# Designing a minibinder against a methionine ABC transporter ATP-binding protein

The target is a methionine ABC transporter ATP-binding protein from Bacteroidota.

Target sequence: MDKEEVIVVENLYKSFGDLHILQGIDLKLHKGENLGILGKSGTGKSVLTKCIVRLIEPDAGKITILGEDVLACNATELNEVRKKIGYLFQGGALYDSMSVRENLHFPIRRTQFTDREHDSEELVEKALRSVGLLDAIDKMPSELSGGMKKRIALARALILQPEIILYDEPTTA

Starting binder: QYNPERRAEFDREVLGLPPSAMTPAELARALRRLARRRNVPIEIEEYGDIVLFASPGPRNLILAAQ

All structures and binding outcomes here are computational predictions, and none has been measured.

## Round 1: L27F/Q66F

Versus the starting design, L27F/Q66F is predicted to bind worse. Binder L27, in helix 2, originally grazes target L38 and G39, while the terminal Q66 rests against target P170. Either new ring might crowd its site, but the variant has no reliable pose to show this.

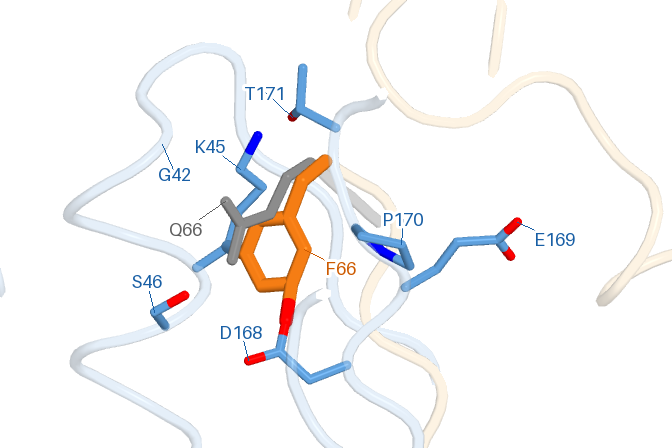
Q66F near target K45, E169 and P170, with the old side chain gray, the new one orange and target residues blue. Only one of the repeated predictions is pictured each time, with dashes for its possible hydrogen bonds; the text follows the consensus of the predictions, so the two can differ.

## Round 2: I50N/R59E/I62V

I50N/R59E/I62V is predicted to be roughly affinity-neutral. Beforehand, binder I50 brushes the target, R59 lies against target L158 and I165, and I62 packs among target L35, I37 and L166. The swaps add polarity, reverse a charge and trim a hydrophobic side chain. With the new pose uncertain, this tolerance is unexplained, and the starting design remains the current lead.

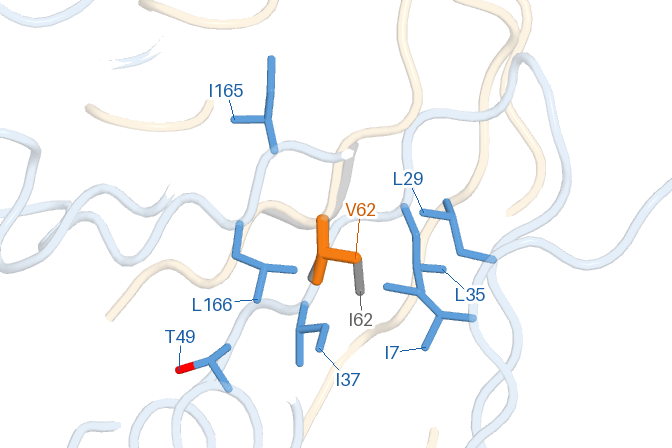
I62V among target L35, I37 and L166.

## Round 3: L52I

Once L52I is introduced, modelled binding is neither clearly tighter nor weaker. This strand 2 residue trades packing on target L27 and I37 for packing on target L35. One hydrophobic contact plausibly compensates for another, and the current lead keeps L52.

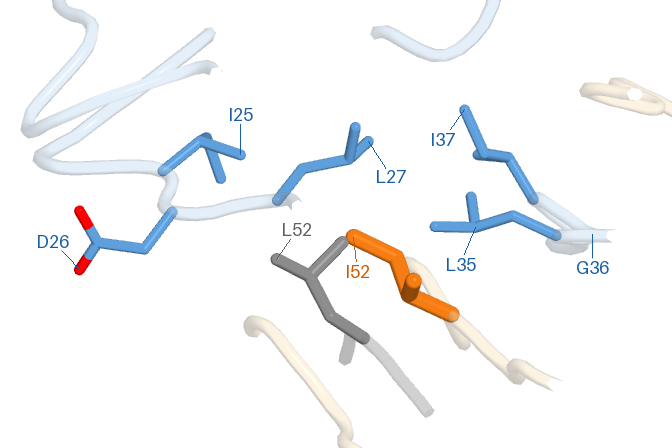
L52I beside target L27, L35 and I37.

## Round 4: F53E/A65L

Versus the current lead, F53E/A65L is expected to bind worse. Binder F53 covers target G36 and L38, and the backbones of F53 and A65 hydrogen-bond to target G36 and I37, respectively. Glutamate may suit that nonpolar surface poorly, or leucine may be too bulky. Without a dependable pose, neither explanation can be checked.

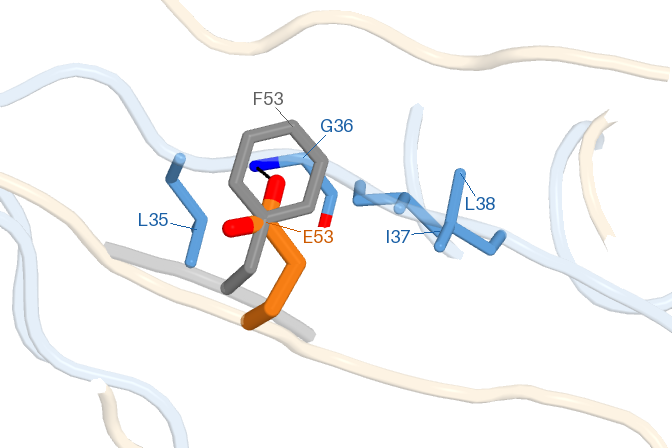
F53E beside target G36 and L38.

## Round 5: G57N

The prediction marks G57N as affinity-reducing. Binder G57, in the loop between strands 2 and 3, makes a backbone hydrogen bond with target G32. Glycine allows turns that other residues find harder, so asparagine may strain this one, although the variant's placement is uncertain.

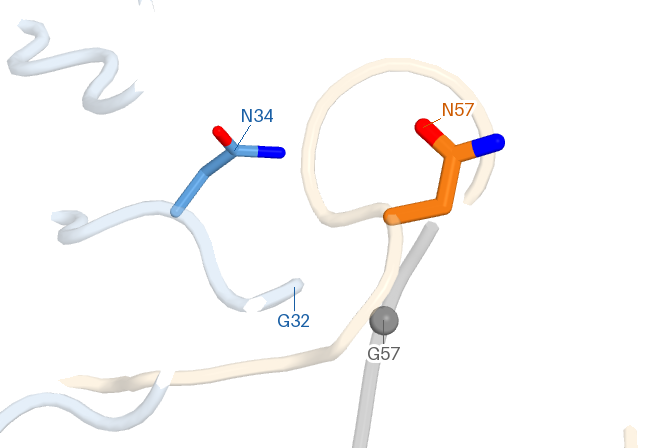
G57N near target G32 and N34.

## Round 6: Q66N

With Q66N, the binder is predicted to hold about as tightly as before. Asparagine keeps the amide but shortens the side chain that meets target P170. Its own contacts are unresolved, but the exact length seems unimportant here. The current lead retains Q66.

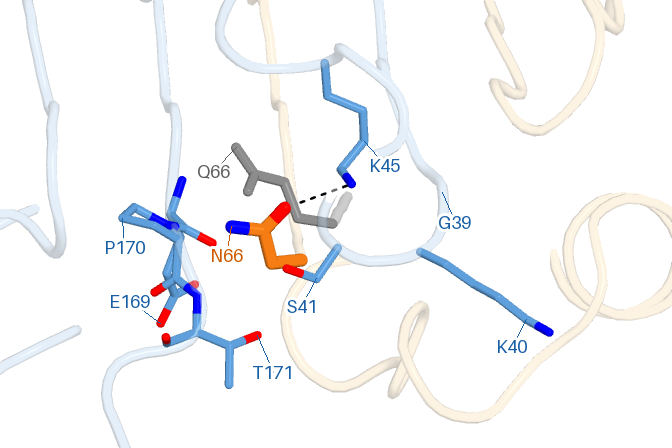
Q66N near target K45, E169 and P170.

## Round 7: L15H/L27F/S55D

Against the current lead, L15H/L27F/S55D binds worse in the model. Binder L15 lightly touches target Y167, binder L27 skims target L38 and G39, and S55 pairs its backbone with target N34. No trustworthy pose emerges for the variant. L27F also appears in round 1's loss, which makes it a suspect, though neither round isolates it.

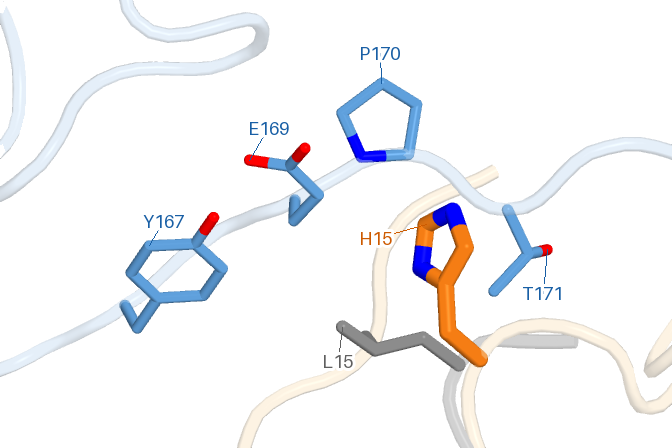
L15H near target Y167 and P170, with the variant laid onto the earlier design's pose.

## Round 8: A54R

A54R is computed to be affinity-enhancing. In binder strand 2, alanine packs on target E33, whereas arginine lightly touches target K28, E33, N34 and L35. A positive charge near E33 could help, although this model shows no salt bridge. The variant becomes the current lead.

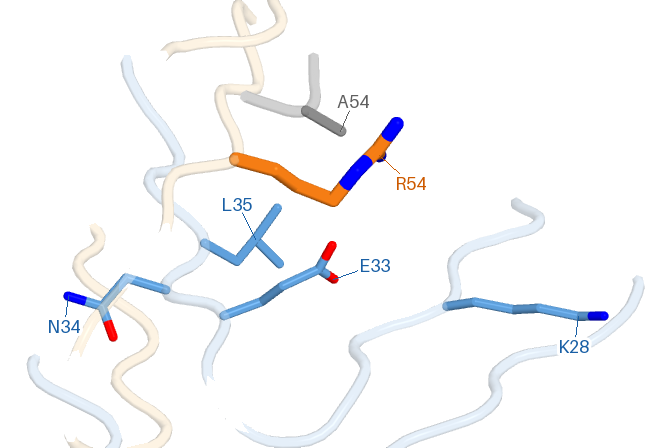
A54R beside target K28, E33, N34 and L35.

## Round 9: V51A/L61I/Q66E

Once V51A/L61I/Q66E is introduced, predicted binding weakens. In the current lead, binder V51 and L61 form backbone hydrogen bonds with target L38 and L35, respectively, and Q66 lies against target T171. Alanine favors strands less than valine, isoleucine changes the packing shape, and glutamate brings negative charge near target E169. Any could contribute, and the new pose is too uncertain to say which.

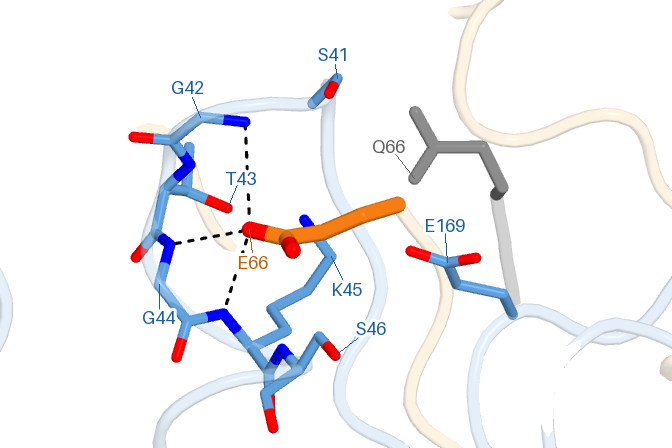
Q66E near target S41, K45 and E169.

## Round 10: P19V

Versus the current lead, P19V is predicted to bind better. This binder loop position packs on target G39 both before and after, while binder A64 gains contact with target D168. Removing proline's ring may let the loop settle differently, but the local contacts offer little explanation. V19 is carried forward.

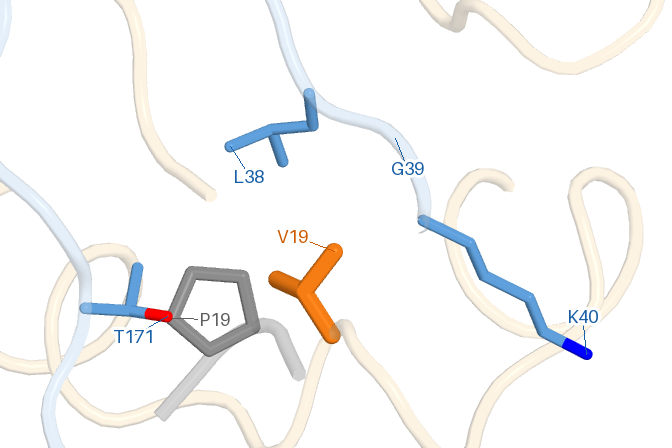
P19V near target L38, G39 and K40.

## Round 11: S20W/V51L/A65R

S20W/V51L/A65R is predicted to be strongly affinity-reducing. In the current lead, binder S20 grazes target K40, V51 pairs with target L38, and the A65 backbone hydrogen-bonds to target I37 and K45. Every swap adds bulk, and arginine puts a positive charge near K45. Crowding or repulsion is plausible, but there is no credible pose to confirm either.

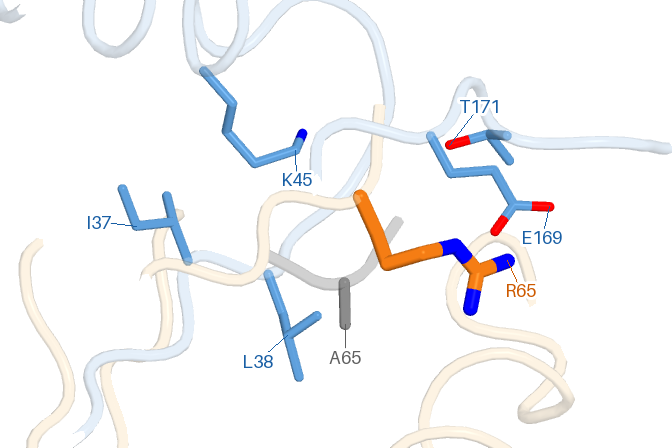
A65R near target I37, K45 and E169.

## Round 12: N60I/I62L

With N60I/I62L, the model gives a weaker binder. In strand 3, N60 hydrogen-bonds to the backbone of target H30 and E33. Isoleucine cannot make these side-chain bonds and also loses contact with target V6. Binder L62 keeps its backbone pairing and its packing on target L35 and L166, but loses target I37. The missing polar bonds are a likely cost, though the swaps are not tested separately.

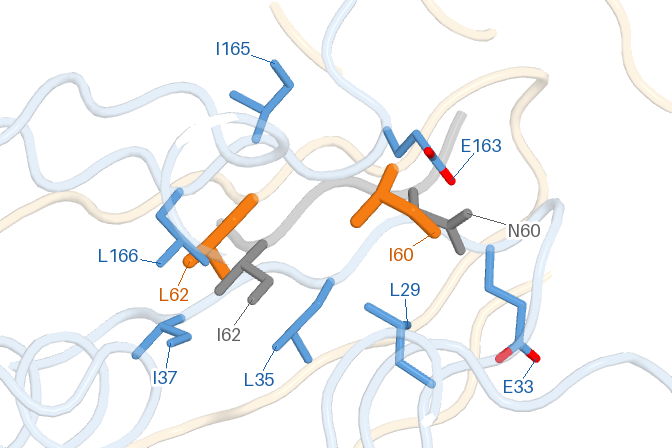
N60I/I62L near target E33, L35, I165 and L166.

## Round 13: M22Q/Y47N

Compared with the current lead, M22Q/Y47N is expected to bind about equally well. Binder position 22 loses a faint contact with target K40, and position 47 gives up packing on target I25 and D26 and a hydrogen bond to the D26 backbone. Meanwhile, binder L15 packs on target Y167 and R54 forms a salt bridge with target E33. These gains may offset the losses, and neither swap is kept.

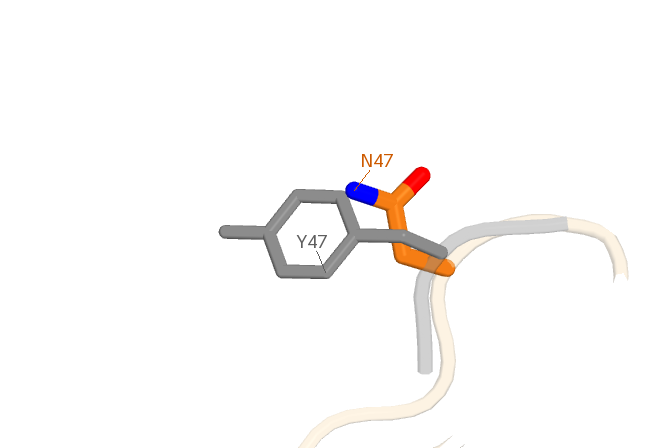
Y47N with the old binder laid onto the new pose and no target residue close enough to draw.

## Round 14: P58V

P58V comes out as affinity-reducing in the prediction. Binder P58 only brushes target N34, and valine makes no consistent target contact. So small a loss hardly explains the result. Proline may instead help shape the turn leading into strand 3.

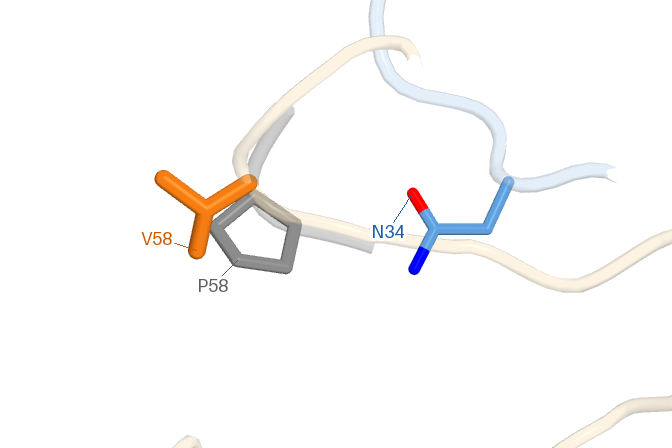
P58V near target N34.

## Round 15: R12P/S55A

Once R12P/S55A is introduced, the design becomes a tighter binder in the model. Position 12, in helix 1, has no lasting target contact before or after, and A55 preserves the backbone bond to target N34. Elsewhere, binder V19 gains packing on target L38 and R54 forms a salt bridge with target E33, while R7 loses target N34 and Y47 loses contacts with target I25 and D26. The benefit may therefore come from a shift in how the binder sits. Both swaps join the current lead.

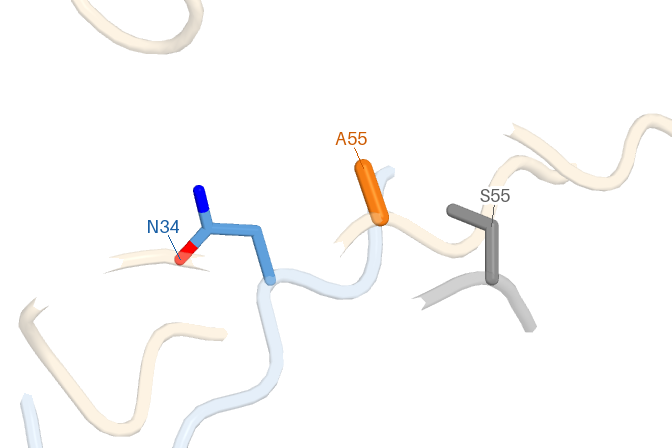
S55A beside target N34.

## Round 16: D11V/I44V/I62L

Versus the current lead, D11V/I44V/I62L is predicted to bind better. Binder V11 packs on target N34, where aspartate made no steady contact, and position 44 stays off the interface. Binder L62 retains its backbone pairing and its packing on target L35 and L166, exchanging target L29 for target L27 and I37. Binder P12 now meets target R151 and L154, and F53 reaches N34.

Broader nonpolar packing may explain the gain, though no swap earns individual credit. I62L also appears in round 12's loss, which strengthens the suspicion against N60I. All three swaps are kept.

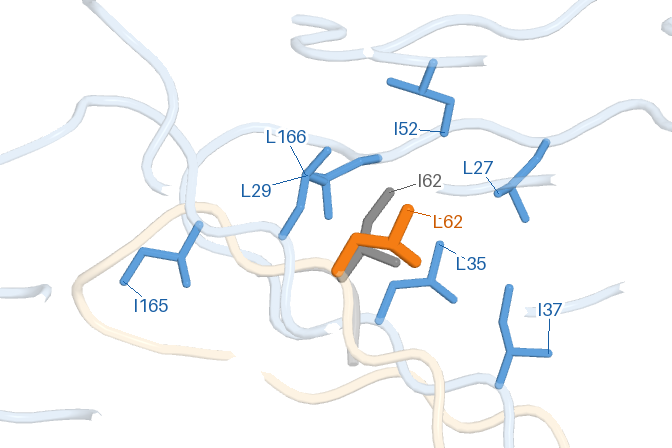
I62L among target L27, L35, I37 and L166.

## The final design

The best design combines D11V/R12P/P19V/I44V/A54R/S55A/I62L. It is predicted to bind far better than the start, with a confidently modelled interface.

Final binder: QYNPERRAEFVPEVLGLPVSAMTPAELARALRRLARRRNVPIEVEEYGDIVLFRAPGPRNLLLAAQ

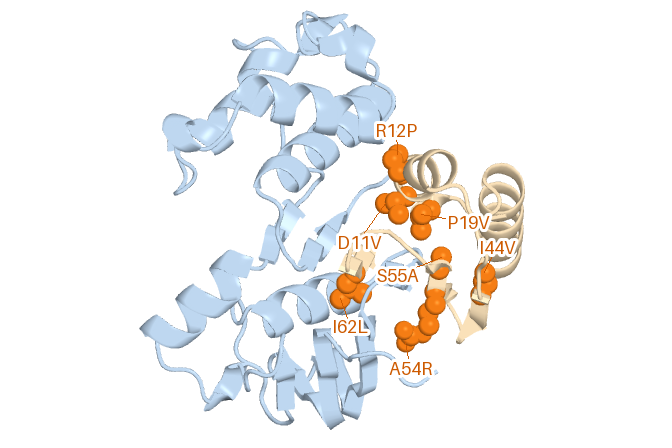
The final complex, with the target pale blue, the binder pale orange and side chains that differ from the start shown as orange spheres.

## What this target wants

The predictions favor a binder that pairs strands with the target. Binder positions 51, 53 and 55 make backbone bonds along target N34 to L38, while positions 60 to 65 run between target E33 to G39 and I165 to E169.

Around that pairing, the models favor hydrophobic side chains: leucine or isoleucine at binder position 52, F53 over target G36 and L38, and L62 against target L35, I37 and L166. Binder V11, P12 and V19 extend the packing. The favored polar residues are R54, opposite target E33, and N60, whose amide bonds to the target backbone. Binder Y47 appears dispensable, and position 66 tolerates either amide.

The clearest changes to avoid are G57N and P58V, each of which weakens predicted binding alone. Extra bulk at binder positions 27 and 65, replacements for V51, a charge at 53 and loss of the N60 amide also look unfavorable, but that evidence comes only from combined swaps.